Side-chain replacements in a nanobody against ribosomal protein eL31

The target is large ribosomal subunit protein eL31 from Halobacterium salinarum.

Target sequence: MSASEFDDRFVTVPLRDVTKVPSHERAGEAMNIIRQHLAKQFAVDEDAVRLDPSINDAVWSEGNNNPPRKLRVHAGSFAEDGETVVEADYEG

Starting nanobody, numbered sequentially along the chain: EVQLVESGGGLVQPGRSLTLSCAASGFTIYFGLMGWYRQAPGKQRELVAAIRRHTTSYADSVKGRFTISRDNAKNSIYLQMNSLRPEDTALYYCAAYDYRADTDYWGQGTQVTVSS

This is the structural model for those sequences.
């Protein structure tokens, strides 16, 4: 098995646009931005993007008001029941 | 050093079930891409099933009959093979992709023979 067979790669997601929402909503908005970015990068619908809990932990690590300015995630795609799914995680 | 050790192969009658196991060391399987491949004599190696954290994939020829699973505590993956057919006869390999090292790892294989 290889990265090219499953489209596995690291993706750096810029998160600065979280400042466009109230500070108490920023961690949740960061999660939305990550999902949207990966959906675009892999050409799938947002509901086909599965974010591992490690990503949520990384975004919330300093509280709801202080998500990181960017996050580098590992992501890859699978064909599941004939549909492309993207799965992502954070390694630190 | 990464090692993958398959077990559970054998000779079985058509219609029976078999469970393959693959124990990994030197690699935390939860963070990797893991799978089962098979190779019958005179054929190219083919993907049977793959698993990441929350996603599984199957070859069309085994859908509904085979199930891949993972036990993180034992650092092992499994292949439950039901309703076995003679065409499932092959050498079955456990494989892993470590994206941090950009390296594939392969087991030695375990033989499955489905015959009357």
């Amino acid at each position: 098995m290889s990265a090219s067979e499953f489209d596995d790669r690291f993706v750096t997601v810029p998160l600065r646009d979280v400042t466009k929402v109230p500070s108490h909503e920023r961690a949740g908005e960061a999660m939305n931005i990550i999902r949207q970015h990966l959906a675009k990068q892999f050409a799938v619908d947002e509901d086909a993007v599965r974010l591992d809990p490690s990503i949520n932990d990384a975004v919330w690590s300093e509280g709801n008001n202080n998500p990181p300015r960017k996050l580098r995630v590992h992501a890859g795609s699978f064909a599941e029941d004939g549909e492309t799914v993207v799965e992502a995680d954070y390694e630190g | 050093e990464v090692q993958l050790v398959e077990s559970g192969g054998g000779l079985v009658q058509p219609g029976r079930s078999l469970t393959l196991s693959c124990a990994a060391s030197g690699f935390t399987i939860y963070f990797g891409l893991m799978g089962w491949y098979r190779q019958a004599p005179g054929k190219q190696r083919e993907l049977v099933a793959a698993i990441r954290r929350h996603t599984t994939s199957y070859a069309d020829s085994v859908k509904g009959r085979f199930t891949i699973s993972r036990d993180n505590a034992k650092n092992s993956i499994y292949l439950q093979m039901n309703s076995l057919r003679p065409e499932d006869t092959a050498l079955y390999y456990c494989a892993a992709y470590d994206y941090r090292a950009d390296t594939d790892y392969w087991g030695q294989g375990t033989q499955v023979t489905v015959s009357s």

All complexes described here are computed models, so every binding outcome is a prediction rather than a measurement.

The first variant, T55→Y in CDR2, is predicted to bind worse than the starting design, which remains the baseline. T55 rests against target F78 and E80 and hydrogen-bonds to target E87 through both backbone and side chain. The variant cannot be placed reliably on the target, perhaps because tyrosine is too large to put its hydroxyl where threonine does.

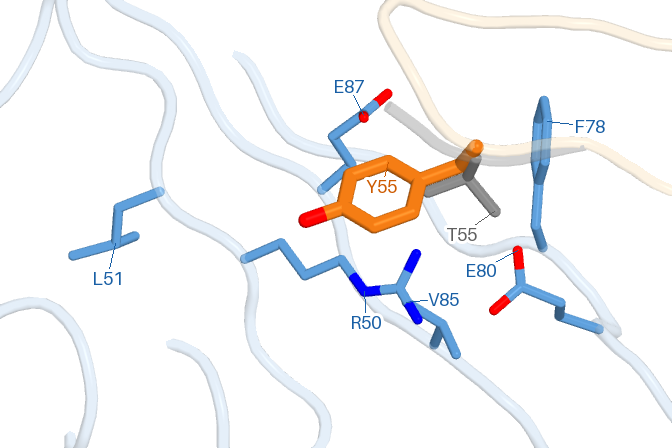
T55→Y laid onto the baseline pose near target F78, E80 and E87, with the old side chain gray, the new one orange and target residues blue. Here and below, any dashes link polar atoms that lie close in one sampled model; a bond that most other predictions lack is treated as absent in the text.

The replacement A50→L, also in CDR2, is predicted to be neutral and is not kept. Alanine and leucine both contact target F6, so the larger side chain seems to fit without finding a new partner. Elsewhere, binder R52 and D104 gain hydrogen bonds to the target backbone, while S57 loses its own.

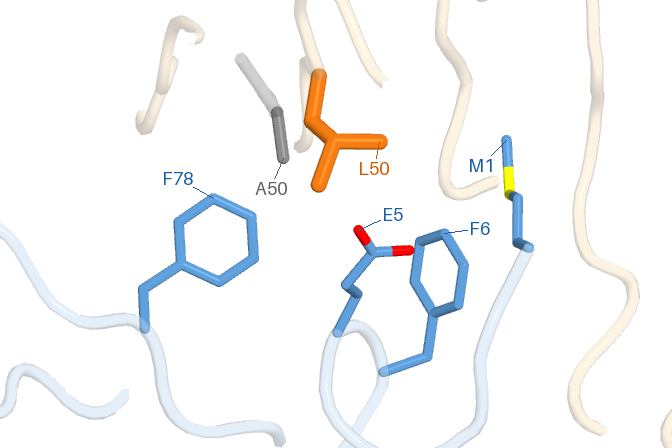
A50→L beside target F6 and F78.

Combining F31→N in CDR1 with R53→K in CDR2 makes the modelled interaction stronger, and this variant becomes the baseline. F31 has no consistent partner, whereas N31 lies against target E91. K53 preserves arginine's salt bridges to target D52 and D89 but loses the backbone hydrogen bond to E87. Binder R52 gains a hydrogen bond to the backbone of target H74, and binder H54 settles against target D52 as binder Y30 releases it. A polar residue may suit these acidic surroundings better than phenylalanine, but neither replacement can be credited alone.

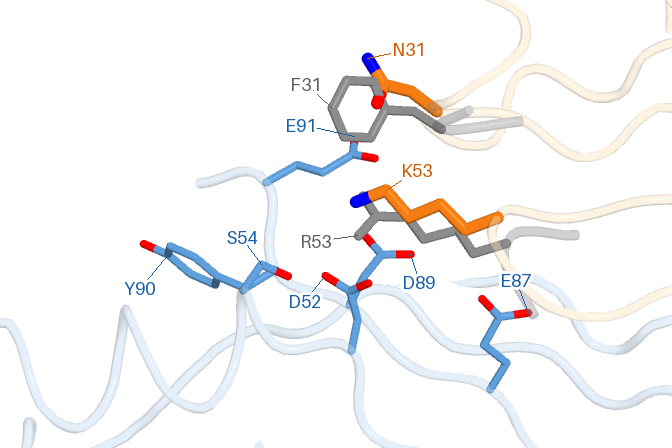
F31→N and R53→K with target D52, E87, D89 and E91.

With N31→S in CDR1, predicted binding is about the same. Serine hydrogen-bonds to target E91 where asparagine packs against it, apparently an even trade between small polar residues. The baseline keeps N31.

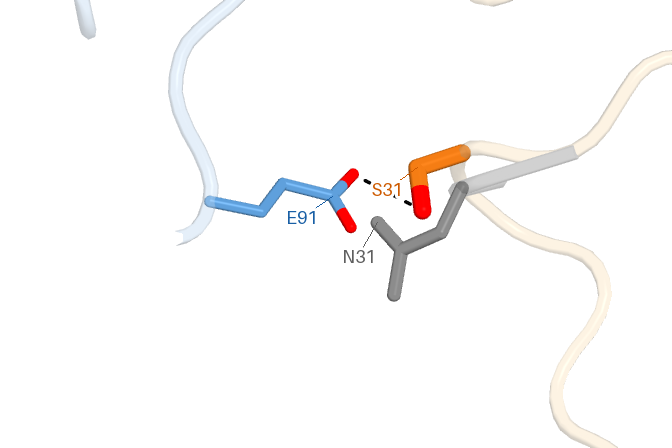
N31→S beside target E91.

The CDR1 pair L33→F and G35→E is predicted to be strongly deleterious. In the baseline, L33 nestles among target M1, F6 and F78, while G35 only grazes M1. The variant yields no trustworthy complex. A larger ring could crowd this hydrophobic cluster, and glutamate could bring an unpaired charge to its edge, but the effects cannot be separated.

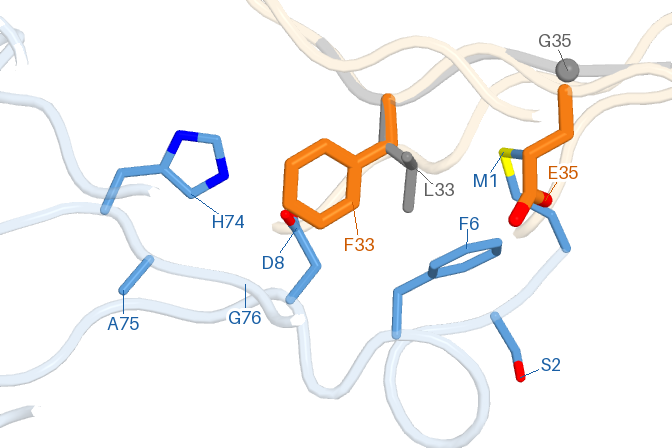
L33→F and G35→E laid onto the baseline pose near target M1, F6 and D8.

A variant carrying K53→Y and T55→N in CDR2 is predicted to bind far worse, and its position on the target is uncertain. Tyrosine cannot form lysine's salt bridges to target D52 and D89. Asparagine lacks the methyl and hydroxyl groups that seem to suit threonine to target F78 and E87. Either change, or both, could be responsible.

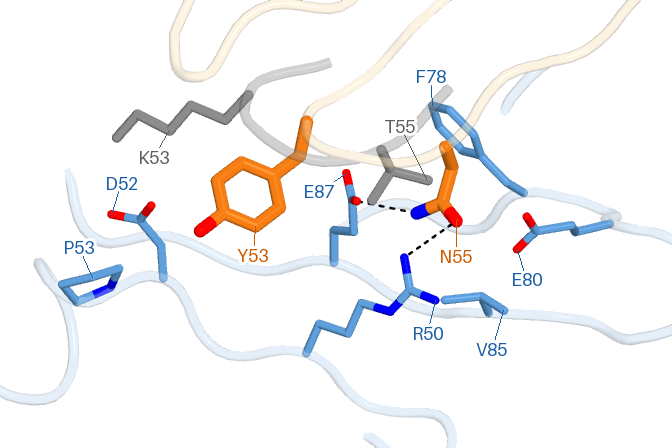
K53→Y and T55→N near target D52, F78 and E87.

In CDR3, D104→M weakens the modelled interaction. D104 lies against target M1, which might seem to invite a hydrophobic neighbor, yet methionine gives no dependable binding arrangement. The baseline contact alone does not explain the preference for aspartate.

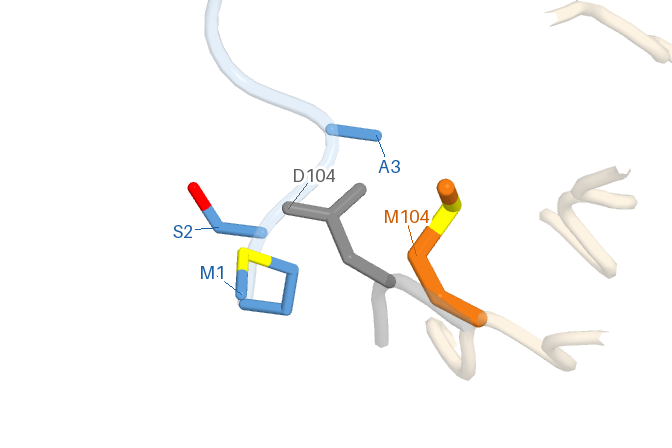
D104→M near target M1, S2 and A3.

The CDR2 replacement R52→I is predicted to be very harmful. R52 forms salt bridges with target D8, E87 and D89, hydrogen-bonds to H74 and the E87 backbone, and lies along A75 and F78. Short, branched and uncharged, isoleucine can reproduce little of this network, which probably explains why the variant has no well-defined placement.

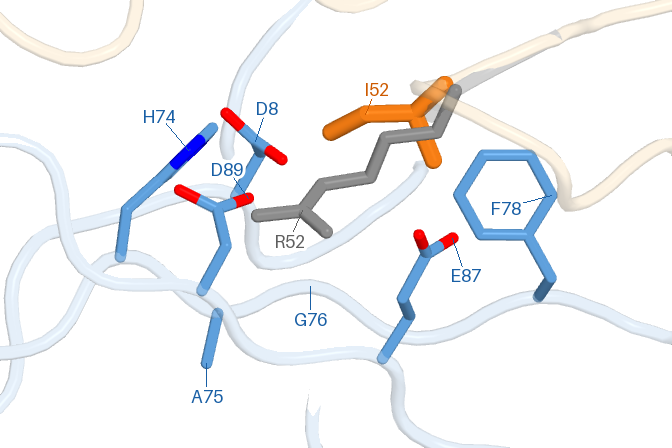
R52→I laid onto the baseline pose among target D8, H74, E87 and D89.

Back in CDR1, the N31→Y variant is predicted to bind worse. Tyrosine only brushes target E91, against which asparagine packs. Binder R52 also gains contact with target G76 but loses its hydrogen bonds to H74 and the E87 backbone. Taken with the serine variant, this suggests that position 31 favors a small polar side chain over a ring.

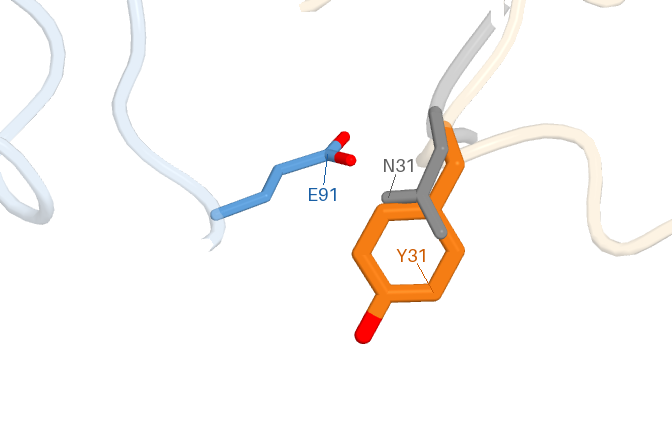
N31→Y beside target E91.

Together, S57→E in CDR2 and R100→N in CDR3 are predicted to be deleterious. S57 touches target F78 and hydrogen-bonds to the A79 backbone, while R100 touches target F10 and forms a salt bridge with E91. The new contacts cannot be assigned with confidence. Both replacements make the binder more negative, plausibly a disadvantage against this acidic surface.

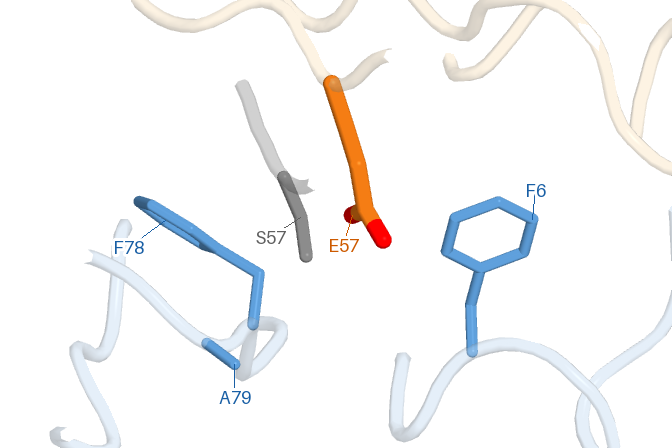
S57→E near target F6, F78 and A79.

The CDR2 pair K53→L and H54→Q is predicted to be harmless but offers no gain, so the baseline stands. Leucine gives up the salt bridges to target D52 and D89 and packs against E87 and D89. Glutamine retains the backbone hydrogen bond to target E87 but loses histidine's other contacts with D52 and E87. New hydrogen bonds from binder Y30 to target D52 and from binder N31 to target D89 may compensate. A positive charge at position 53 thus appears dispensable, at least in this combination.

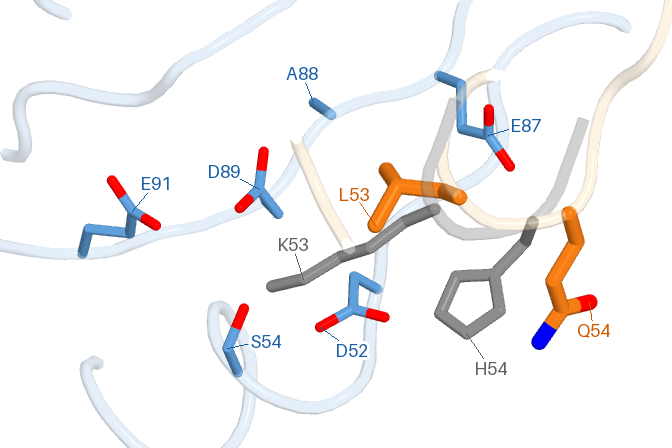
K53→L and H54→Q with target D52, E87 and D89.

With D104→L in CDR3, the modelled interaction gets weaker. As with methionine, no reliable complex shows what replaces aspartate's contact with target M1. The two results suggest that a larger, hydrophobic side chain is unsuitable here.

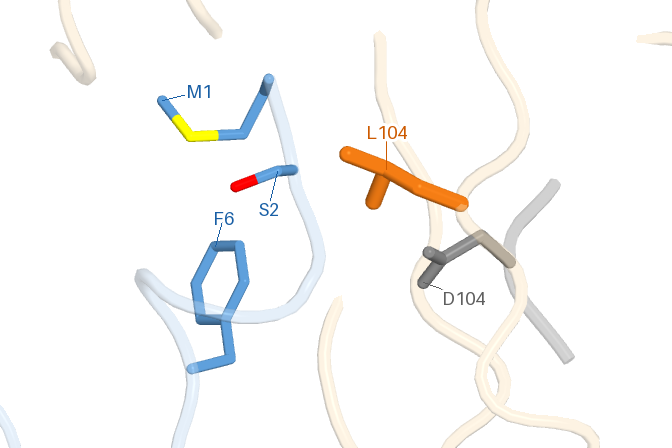
D104→L near target M1, S2 and F6.

Pairing H54→R in CDR2 with Y99→F in CDR3 is predicted to be harmful. In the baseline, H54 contacts target D52 and E87, while Y99 lies against target F10 and H74 and hydrogen-bonds to E91. Phenylalanine lacks the hydroxyl for that bond, and arginine may fit poorly despite its complementary charge. The variant's geometry is too uncertain to distinguish these explanations.

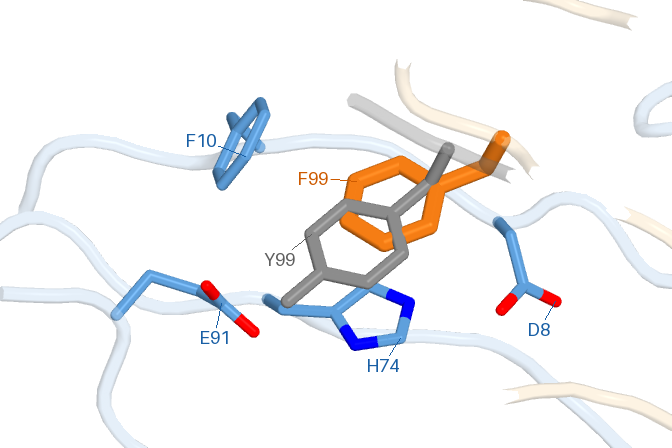
Y99→F near target F10, H74 and E91.

The CDR3 replacement Y97→H is predicted to be beneficial and joins the baseline. Tyrosine contacts target M1, A3 and D8. Histidine gives up M1, keeps the others and adds a hydrogen bond to the D8 backbone, while binder N31 gains a hydrogen bond to target E91. The smaller ring may place a polar atom where the target strand can use it.

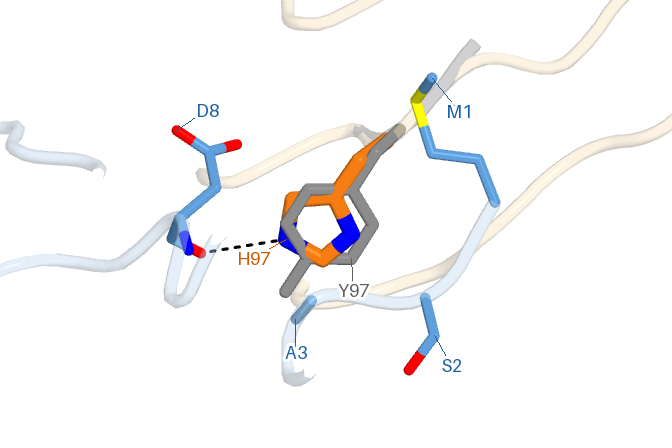
Y97→H with target M1, A3 and D8.

Against this baseline, the CDR3 variant Y99→Q is predicted to bind worse. Glutamine retains the contacts with target F10 and H74 and even adds hydrogen bonds to H74 and E91, although binder N31 loses its bond to E91. A flat aromatic ring may cover this patch better than a flexible amide, and added hydrogen bonds need not repay the cost of displacing water.

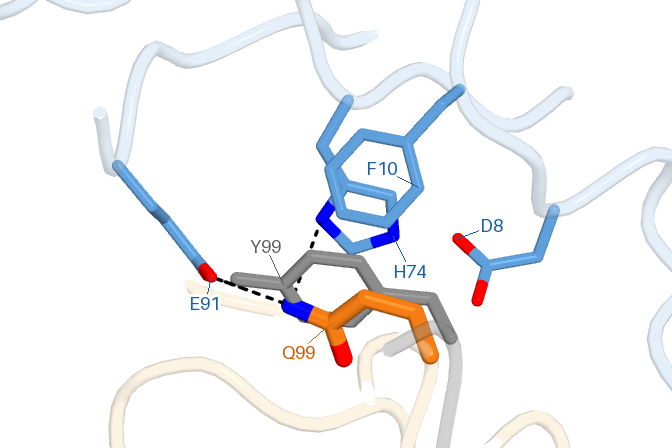
Y99→Q with target F10, H74 and E91.

With G32→K in CDR1, the modelled interaction gets much stronger, and the replacement is kept. Glycine has no lasting target contact, and lysine only just reaches target E91, so direct contact hardly explains the size of the gain. Elsewhere, binder Y30 gains a hydrogen bond to target E91, binder N31 trades packing against E91 for a hydrogen bond to target D89, and binder D104 bonds to the backbone of target M1. Lysine may help by reshaping the loop and adding positive charge near acidic residues.

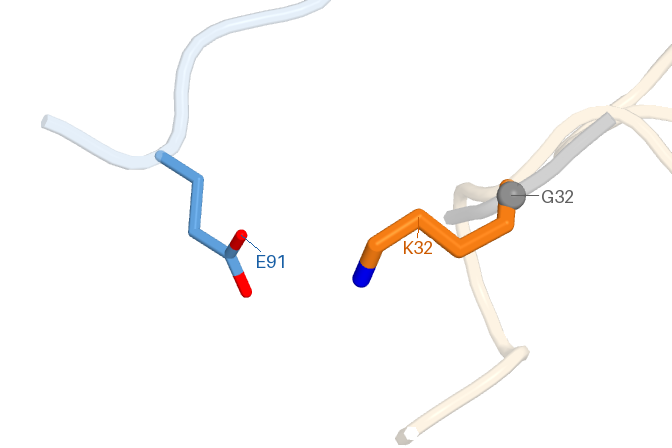
G32→K beside target E91.

This variant is the best overall. It carries F31→N, G32→K, R53→K and Y97→H, and is predicted to bind far better than the starting nanobody, in a confidently modelled complex.

Final sequence: EVQLVESGGGLVQPGRSLTLSCAASGFTIYNKLMGWYRQAPGKQRELVAAIRKHTTSYADSVKGRFTISRDNAKNSIYLQMNSLRPEDTALYYCAAHDYRADTDYWGQGTQVTVSS

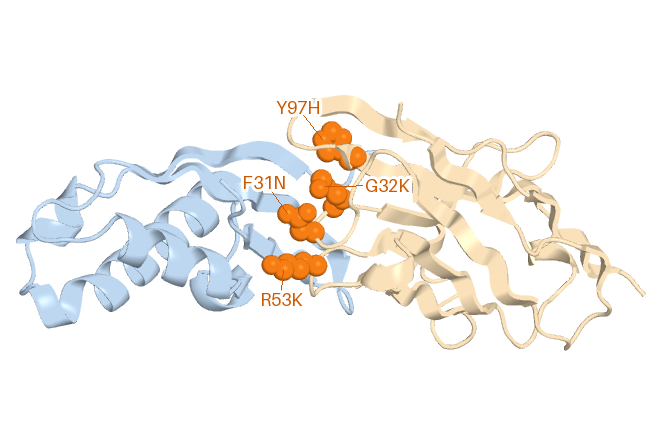
The whole final complex, with the target pale blue, the binder pale orange and the side chains that differ from the start as orange spheres.

The predictions favor a binder that meets the target's acidic strands with CDR2. Binder R52 is central, reaching target D8, E87 and D89, while the backbone of binder positions 53 to 55 bonds to E87. A compact threonine suits position 55, whereas 53 and 54 allow some variation. In CDR1, the models favor a small polar residue at 31 and lysine at 32, near target D89 and E91. In CDR3, they favor histidine at 97 for the target D8 backbone, tyrosine at 99 against target F10 and H74, and aspartate at 104, with binder R100 pairing with target E91.

Binder L33, Y37, L47, A50 and A95 supply nonpolar surface to the hydrophobic patch formed by target M1, F6 and F78. The predictions argue against removing arginine at 52, placing tyrosine at 31 or 55, exchanging the ring at 99 for an amide, or making 104 hydrophobic. Added bulk at 33 and glutamate at 35 or 57 also look unfavorable, although that evidence comes only from paired replacements.